A valine sits exposed on a helix of this target, a VRR-NUC domain-containing protein from Sphingomonadaceae. Other greasy side chains surround it, with aspartates to one side and arginine-bearing strands to the other. The binder facing this patch is a nanobody, and we follow it through a series of mutants, each compared with the best design so far, the template. All structures and changes in binding here are a computer model's predictions, not experimental observations.

The target sequence: MAELEAEIEDDVVAWAVLRGWLVRKMVYPGRRGCPDRWFFKAGRLVIIEFKRAITGRLSGNQGRERKRFAEAGWTVHVVDDRDTACMLLEGKPYVRD

The starting nanobody: DVQLVESGGGSVQAGGSLRLSCAASGKTSDIDAYGWFRQAPGKEREGVAAGLTYSSSKYYADSVKGRFTVSLDNAENTVYLQMNSLKPEDTALYYCAADSFSGRRVRFGFGMAYWGQGTQVTVSS

The predicted pose of the binder on its target:
């Protein structure tokens, strides 16, 4: 069954919190397009936008900001599944049950 | 601020059950994540179970899956850890922890913002 991007994001966030990641939901005051979730651990920063492949596209603001981050040397990862997110964070697949 | 107080630890024989409680007080409306961590003598602290206050999403360490259940009672501002089929390897000091993803407060150290004092769980063979 198709899953909402919020369900995927929430599962990854709970997974990351358990593993000692500092997880933040970020917003800019007065600017649009801030990448949604920032993950910090052991000097690493991983920035993820959670989107479903079919219905989840970056807004124009998000897409432009992602390009600005890339020009600054930072990747904003656009992710639509749990395994990709967990692989980005720790090189491990997401394991349910 | 948020204060966390654990209770429910103790000694039990292998195969037994315990239920840990974590009473939260203070400005609890800002909390987004909760969880249980443990530290055995000579080992690093490890995550046991974690959940979100605004979602049913939860995640468990592989070593406790199927045996432990974390839950939140919003009416009581209390986080629980139900521990079944306990093993000697589960012996540890168990900590309740909580965090706010968007709060304005000053945080100390890295990781979760709030920690309890810990409650000891001892499982004898």
């Amino acid at each position: 069954m198709a899953e909402l991007e919020a369900e995927i994001e929430d599962d990854v966030v709970a997974w990351a919190v358990l593993r000692g990641w500092l997880v933040r939901k970020m917003v800019y005051p007065g600017r649009r397009g801030c990448p949604d979730r920032w993950f910090f651990k052991a000097g690493r920063l991983v920035i993820i936008e959670f989107k479903r492949a079919i219905t989840g596209r970056l807004s124009g603001n998000q897409g432009r900001e992602r390009k600005r981050f890339a020009e600054a040397g930072w990747t904003v990862h656009v992710v639509d599944d749990r395994d990709t997110a967990c692989m980005l964070l720790e090189g491990k697949p997401y394991v349910r049950d | 601020d948020v204060q966390l107080v654990e209770s429910g630890g103790g000694s039990v024989q292998a195969g037994g059950s315990l239920r840990l409680s974590c009473a939260a007080s203070g400005k609890t409306s800002d909390i987004d994540a909760y969880g249980w961590f443990r530290q055995a003598p000579g080992k690093e602290r490890e995550g046991v179970a974690a959940g979100l206050t605004y979602s049913s999403s939860k995640y468990y360490a592989d070593s406790v899956k199927g045996r432990f259940t974390v839950s939140l009672d919003n009416a009581e501002n209390t986080v629980y850890l139900q521990m079944n089929s306990l093993k000697p390897e589960d012996t540890a000091l168990y900590y309740c922890a909580a965090d706010s993803f968007s709060g304005r407060r000053v945080r100390f150290g890295f990781g979760m913002a709030y920690w309890g004092q810990g409650t000891q769980v001892t499982v004898s063979s």

Numbering runs sequentially along each chain, not by an antibody scheme. The valine is the target's V17. The nanobody's CDR2 loop lies along that helix, while CDR3 reaches across to the strands.

## Positions 54 and 100

What happens with Y54→N in CDR2 and S100→G in CDR3? The mutant scores far below the template. Y54 hydrogen-bonds to the target's R37, and the backbone of S100 to its R24. Asparagine may be too short to reach R37, but the model cannot place this mutant reliably, so its contacts are unknown.

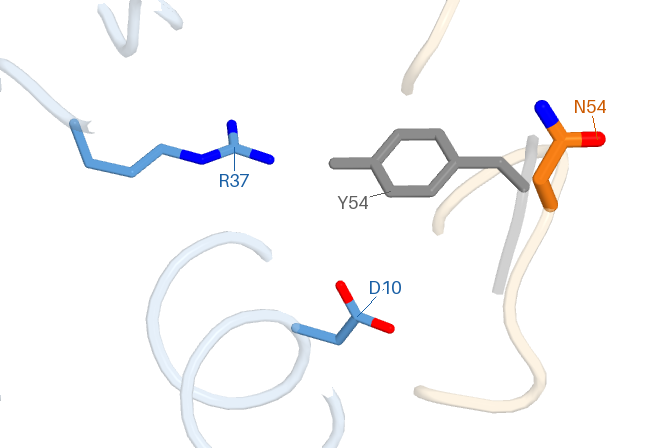
Y54→N beside the target's D10 and R37, with the old side chain gray, the new one orange and target residues blue. Dashes in these pictures mark polar contacts in a single prediction; the discussion ignores those that don't recur across predictions.

## Positions 105 and 112

How do two aromatics in CDR3, R105→Y and M112→F, fare? They are predicted to be damaging. R105 has no steady partner, while M112 rests against the target's V17. A rigid ring may fit there less easily than flexible methionine, though the mutant's binding mode is uncertain.

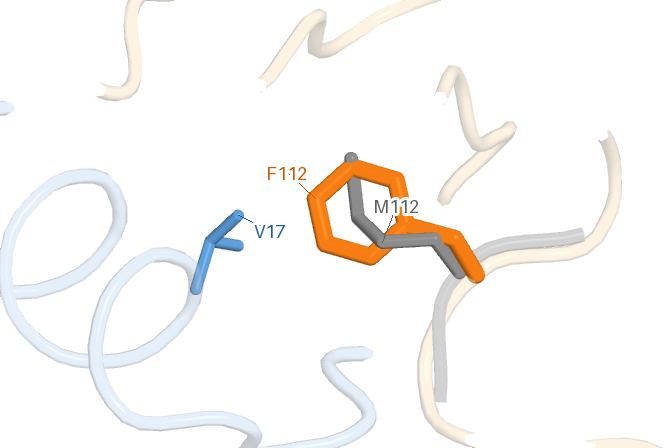
M112→F with the target's V17.

## Positions 54 and 55

What about neighbouring mutations in CDR2, Y54→M and S55→T? The score falls far below the template's, with no dependable placement. Methionine lacks the hydroxyl that Y54 offers the target's R37. Threonine keeps a hydroxyl like the one S55 gives the target's D10, but its methyl group could crowd that close contact.

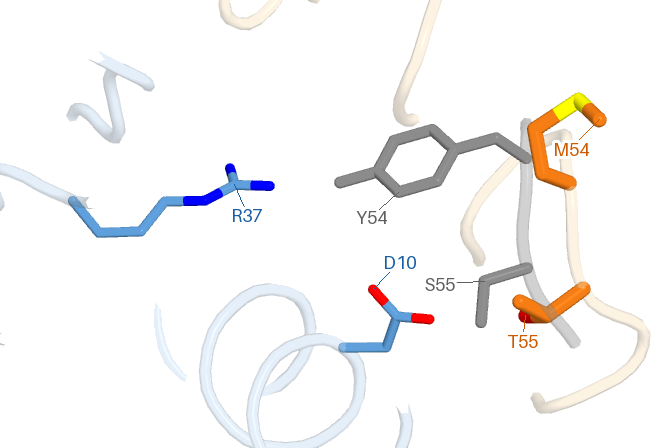
S55→T and Y54→M near the target's D10 and R37.

## Positions 33 and 101

How does A33→M in CDR1 combine with F101→V in CDR3? The pair is predicted to be very damaging. A33 sits against the target's V17, and F101 spreads over V13, V17, V23, R24 and R37. The new geometry is unresolved, but methionine plausibly overfills one spot while valine underfills the other.

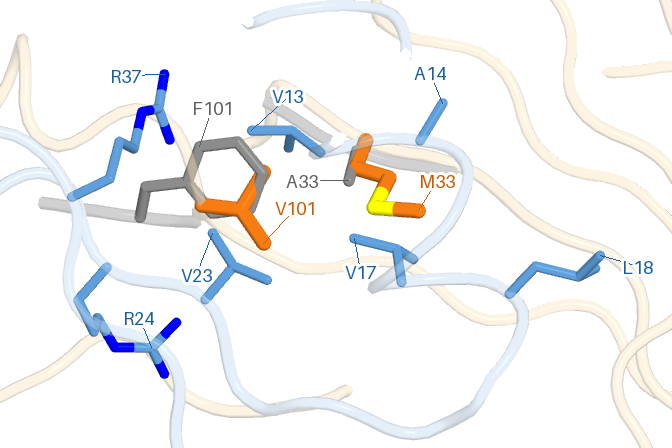
F101→V and A33→M, overlaid on the template's pose, with the target's V13, A14, V17, L18, V23, R24 and R37.

## Positions 54 and 101

What do Y54→F and F101→P do? This mutant lands far below the template and cannot be docked with confidence. Phenylalanine drops the hydroxyl that bonds to the target's R37. Proline removes the broad ring bridging the target's helix and strand, and restricts the CDR3 backbone, which looks like the bigger disturbance.

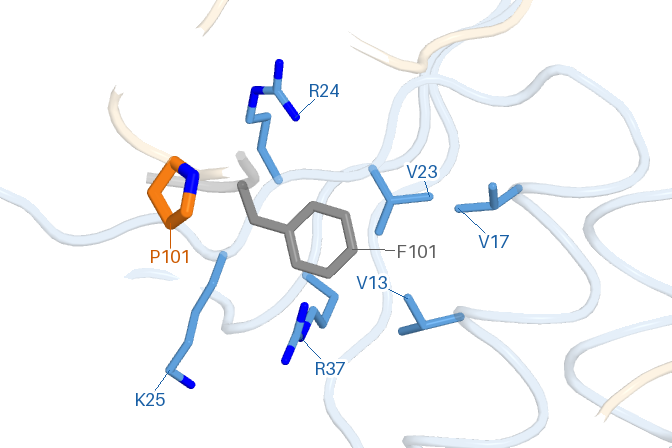
F101→P among the target's V13, V17, V23, R24, K25 and R37.

## Positions 54 and 107

Where do Y54→A in CDR2 and R107→F in CDR3 leave the design? Far below the template in score. Alanine cannot reach the target's R37 as Y54 does. R107 leans on the target's L22, which a phenylalanine might also suit, but with no trustworthy model of the complex the two effects cannot be separated.

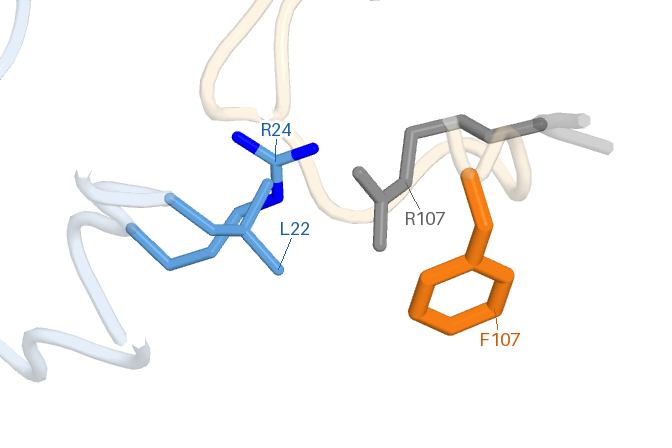
R107→F, overlaid on the template's pose, with the target's L22 and R24.

## Positions 52 and 102

What comes of L52→I in CDR2 with S102→P in CDR3? The prediction is heavy damage, and the binding mode is unclear. L52 nestles against the target's D10, V13 and A14, where isoleucine's earlier branch may fit differently. Proline, meanwhile, has neither a hydroxyl nor a backbone NH to replace S102's hydrogen bond to the target's K25 backbone.

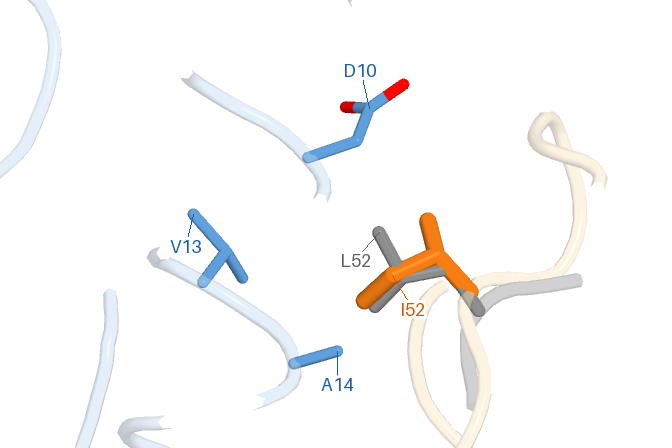
L52→I next to the target's D10, V13 and A14.

## Positions 59 and 99

How does the design take Y59→V in CDR2 and D99→W in CDR3? It scores far below the template. Y59 covers the target's A14, W15, L18 and Y94 and hydrogen-bonds to W15 and the V95 backbone, while D99 forms a salt bridge with the target's R24. The mutant finds no convincing position, perhaps because valine is too short and tryptophan is bulky and uncharged.

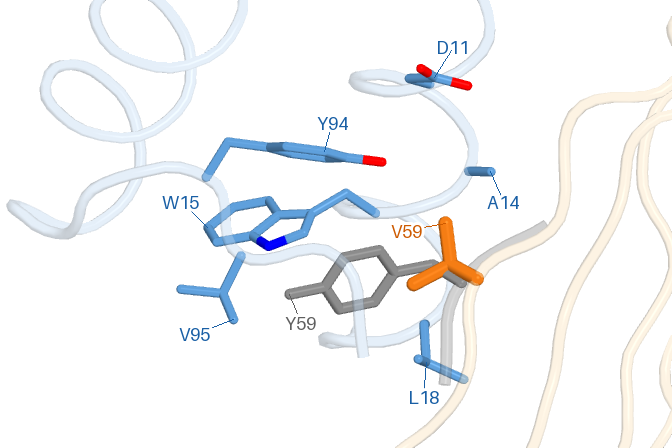
Y59→V with the target's D11, A14, W15, L18, Y94 and V95.

## Positions 103 and 111

What if two CDR3 glycines gain side chains, G103→S and G111→N? The mutant scores above the template. G111 only brushes the target's L22, whereas N111 lies against G20 and W21 and hydrogen-bonds to the backbone of V17 and W21. An amide suits the exposed backbone at a helix end.

S103 adds light contact with the target's R24, where glycine had no steady partner. Either mutation may contribute, and both enter the new template.

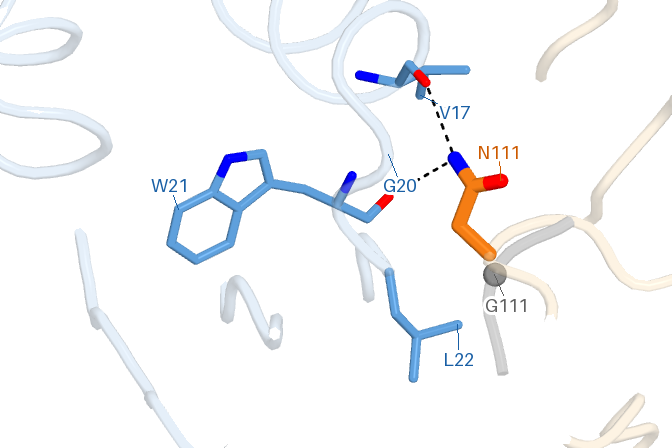
G111→N with the target's V17, G20, W21 and L22.

## Positions 100 and 111

What follows from S100→N together with the reversal N111→G? The pair is predicted to be tolerated, scoring about level with the template, which stays. Position 100 loses its backbone hydrogen bond to the target's R24, and G111 merely grazes G20 and L22. So the asparagine's bonds at 111 may matter less than they appear to, unless N100 compensates in a way the contacts don't show.

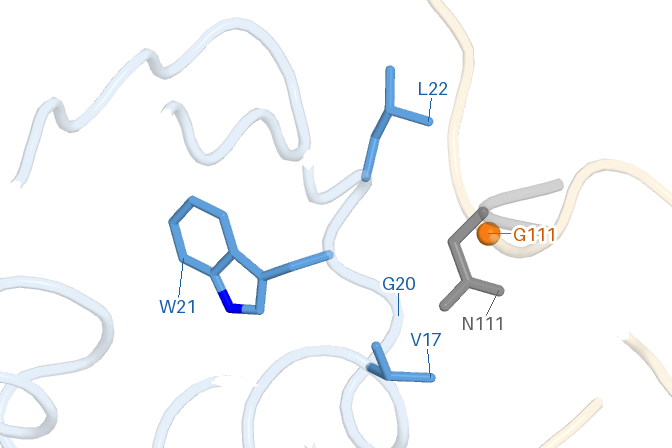
N111→G with the target's V17, G20, W21 and L22.

## Positions 57 and 111

How do larger residues, S57→R in CDR2 and N111→F in CDR3, work out? They are predicted to be strongly damaging. S57 tucks against the target's D10 and D11, hydrogen-bonding to D11. Arginine makes a salt bridge with D11, but also brings its charge close to the target's R82 and R96, which may cancel the benefit. F111 contacts the target's G20 and L22 without asparagine's backbone bonds.

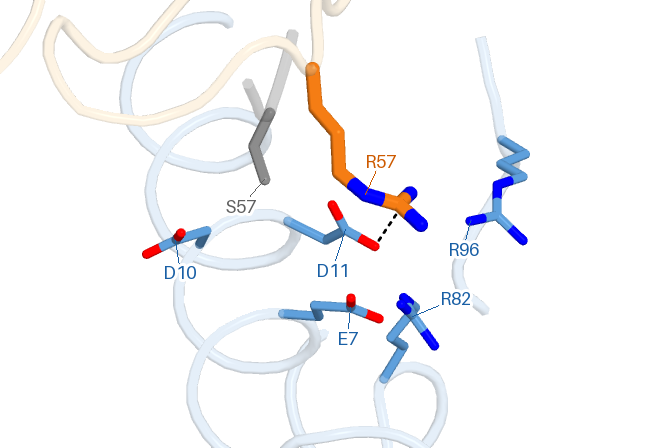
S57→R among the target's E7, D10, D11, R82 and R96.

## Positions 100 and 104

What is the effect of S100→G and R104→P, both in CDR3? They are predicted to be advantageous, and this mutant becomes the template. Position 104 has no steady target contact before or after. G100 gives up the backbone hydrogen bond to the target's R24, and the backbone of the nanobody's R105 now makes one instead.

A flexible glycine and a rigid proline may together settle the loop into a better shape. The result also points to Y54→N as the likelier problem in the earlier pairing with S100→G.

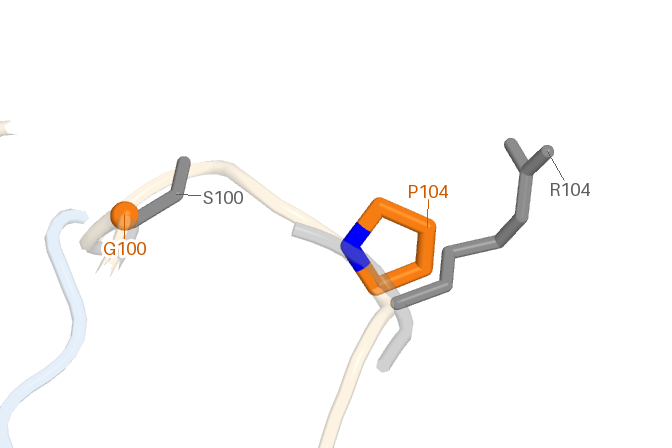
S100→G and R104→P, with no target residue near enough to be drawn.

## Positions 52 and 99

What do L52→W in CDR2 and D99→Q in CDR3 bring? A score far below the template's, and no reliable placement. Tryptophan is probably too large for leucine's spot against the target's D10 and V13. Glutamine stays polar but lacks the charge for a salt bridge with the target's R24.

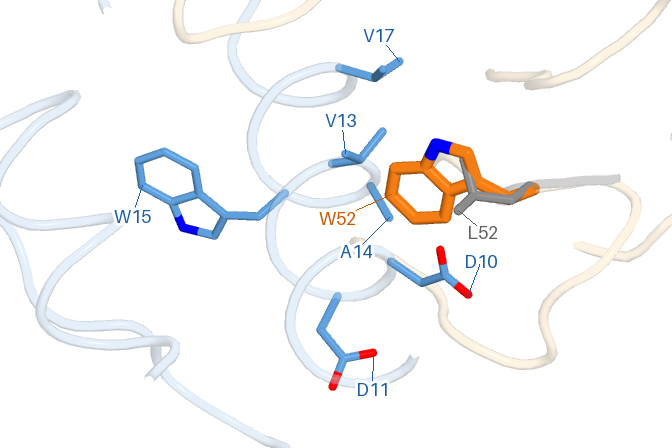
L52→W, overlaid on the template's pose, with the target's D10, D11, V13, A14, W15 and V17.

## Positions 54 and 57

How do Y54→F and S57→T, both in CDR2, compare with the template? They score far below it. F54 loses the hydrogen bond to the target's R37, and T57 stays against D10 and D11 but no longer bonds to D11.

The nanobody's Y59 gains a bond to the target's W15, yet A33 and A50 come away from the target's V17, and L52 from its V13. Threonine's extra methyl may be prying the binder off the helix.

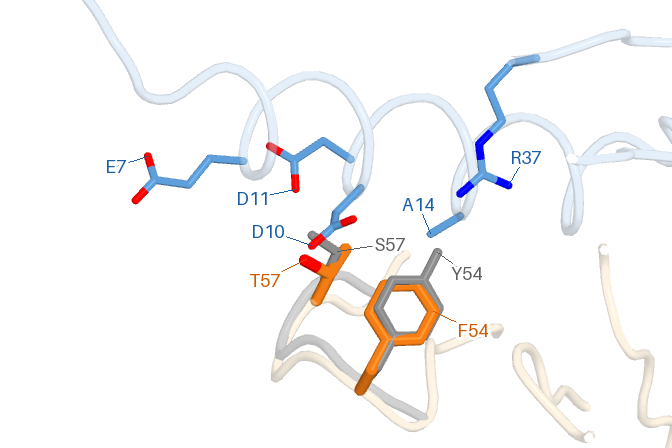
S57→T and Y54→F with the target's E7, D10, D11, A14 and R37.

## Positions 57 and 102

And S57→N in CDR2 with S102→F in CDR3? The model predicts severe damage. N57 still hydrogen-bonds to the target's D11 but sits less snugly, and Y59 now bonds to D11 too. F102 rests on the target's K25, which serine only skimmed.

Again the nanobody's A33, A50 and L52 lose contacts with the target's V17 and V13. That shared pattern suggests position 57 has little spare room, even for a residue that keeps the hydrogen bond.

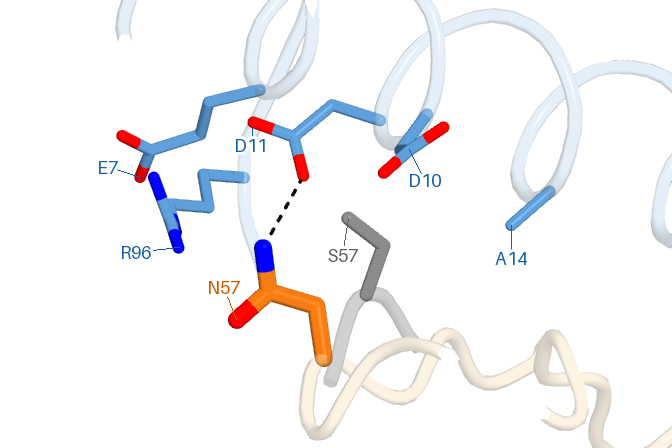
S57→N with the target's E7, D10, D11, A14 and R96.

## Positions 54 and 59

What happens when both CDR2 tyrosines change, through Y54→F and Y59→K? The mutant scores about the same as the template, which is retained. F54 loses its bond to the target's R37. K59 drops tyrosine's bond to the V95 backbone, but its long chain still covers the target's A14, W15, L18 and Y94. It also hydrogen-bonds to Y94 and forms a salt bridge with the target's D97, as the nanobody's K65 now does too.

Either Y54's hydroxyl is dispensable or these gains offset its loss.

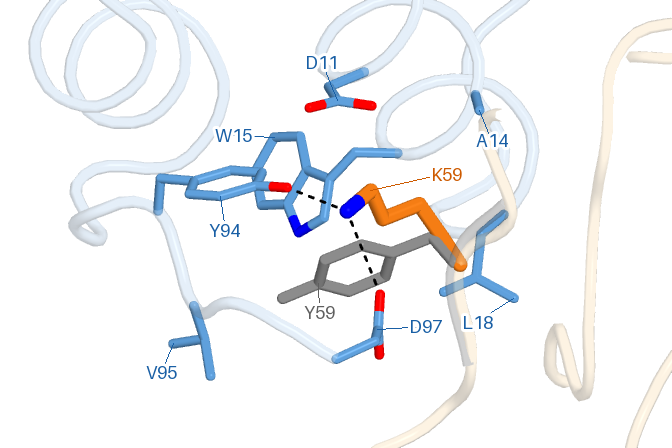
Y59→K with the target's D11, A14, W15, L18, Y94, V95 and D97.

## Positions 57 and 59

How does CDR2 respond to S57→L and Y59→P? The pair is predicted to be highly damaging, leaving the binder's position uncertain. Leucine puts a greasy group where serine bonds to the target's D11. Proline is unlikely to span the target's A14, W15, L18 and Y94 as tyrosine does, and may distort the backbone.

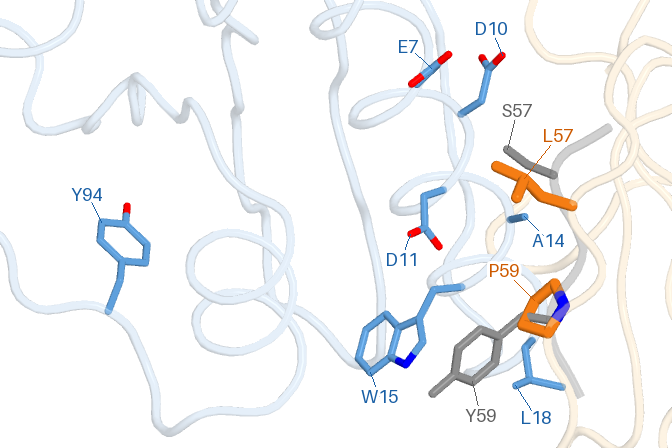
Y59→P and S57→L with the target's E7, D10, D11, A14, W15, L18 and Y94.

## Positions 50 and 106

What results from A50→R in CDR2 and V106→L in CDR3? The design scores far below the template. V106 has only glancing contact with the target's R24, but A50 sits directly against its V17 and L18. No credible complex emerges, and a long, charged side chain on that hydrophobic spot is the likelier cause.

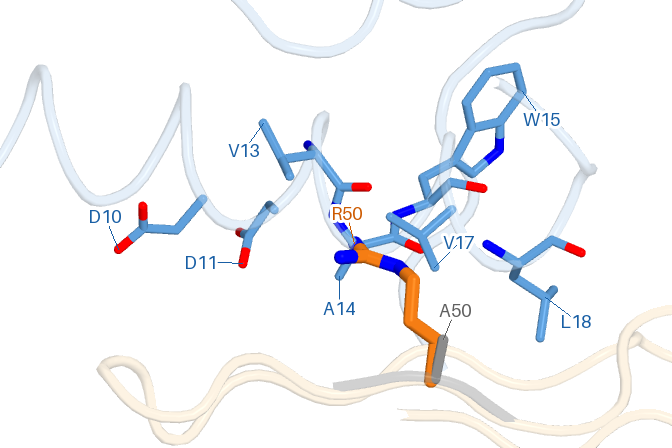
A50→R, overlaid on the template's pose, with the target's D10, D11, V13, A14, W15, V17 and L18.

## Positions 33 and 57

What about A33→R in CDR1 with S57→A in CDR2? These are predicted to be very damaging, with no settled binding mode. Arginine probably cannot fit where alanine meets the target's V17. A57 is small enough for its place, but has no hydroxyl to offer the target's D11.

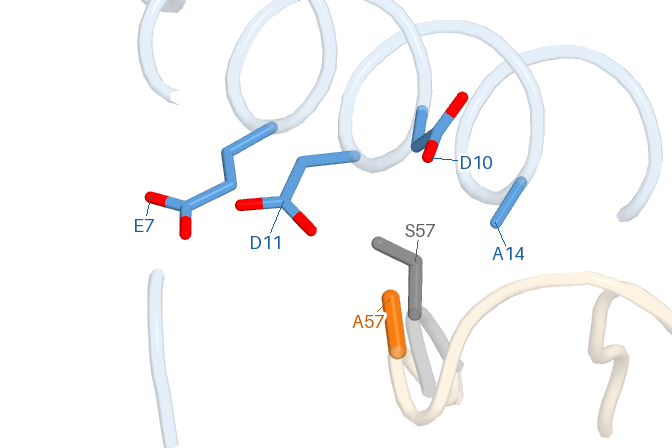
S57→A, overlaid on the template's pose, with the target's E7, D10, D11 and A14.

## What the target wants

The best design carries S100→G, G103→S, R104→P and G111→N, all in CDR3. It scores far above the start, with an interface predicted at moderate confidence.

Its sequence: DVQLVESGGGSVQAGGSLRLSCAASGKTSDIDAYGWFRQAPGKEREGVAAGLTYSSSKYYADSVKGRFTVSLDNAENTVYLQMNSLKPEDTALYYCAADGFSSPRVRFGFNMAYWGQGTQVTVSS

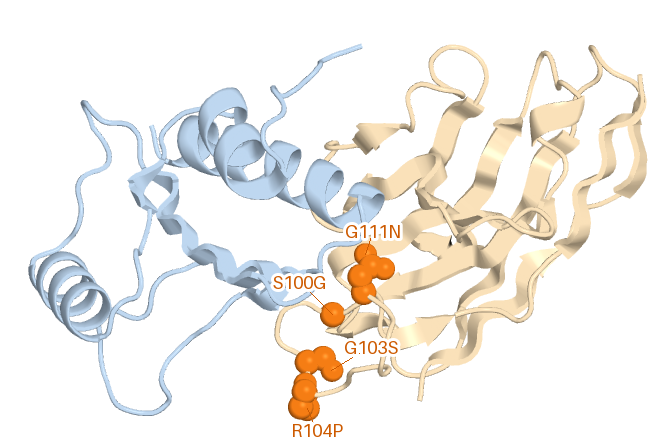
The final complex, with the target pale blue, the binder pale orange and side chains that differ from the start as orange spheres.

Every mutant pairs two mutations, so preferences at single positions are inferences. The predictions favor a close hydrophobic fit around the target's V13, V17 and L18: small alanines at nanobody positions 33 and 50, leucine at 52, a broad ring at 101 and flexible methionine at 112.

Around that core, they favor serines at 55 and 57 for the target's D10 and D11, and aspartate at 99 for its R24. Position 54 appears to want an aromatic ring, with tyrosine adding a bond to the target's R37. Position 59 suits a long side chain with a polar tip, either tyrosine or, alongside F54, lysine.

The room for predicted gains lies in CDR3, at positions that start with little side-chain contact. Asparagine at 111 fits the end of the target's helix, though it may not be essential. The predictions discourage bulk or charge against the target's V17, anything larger than serine at 57, and proline at contact positions 59, 101 and 102.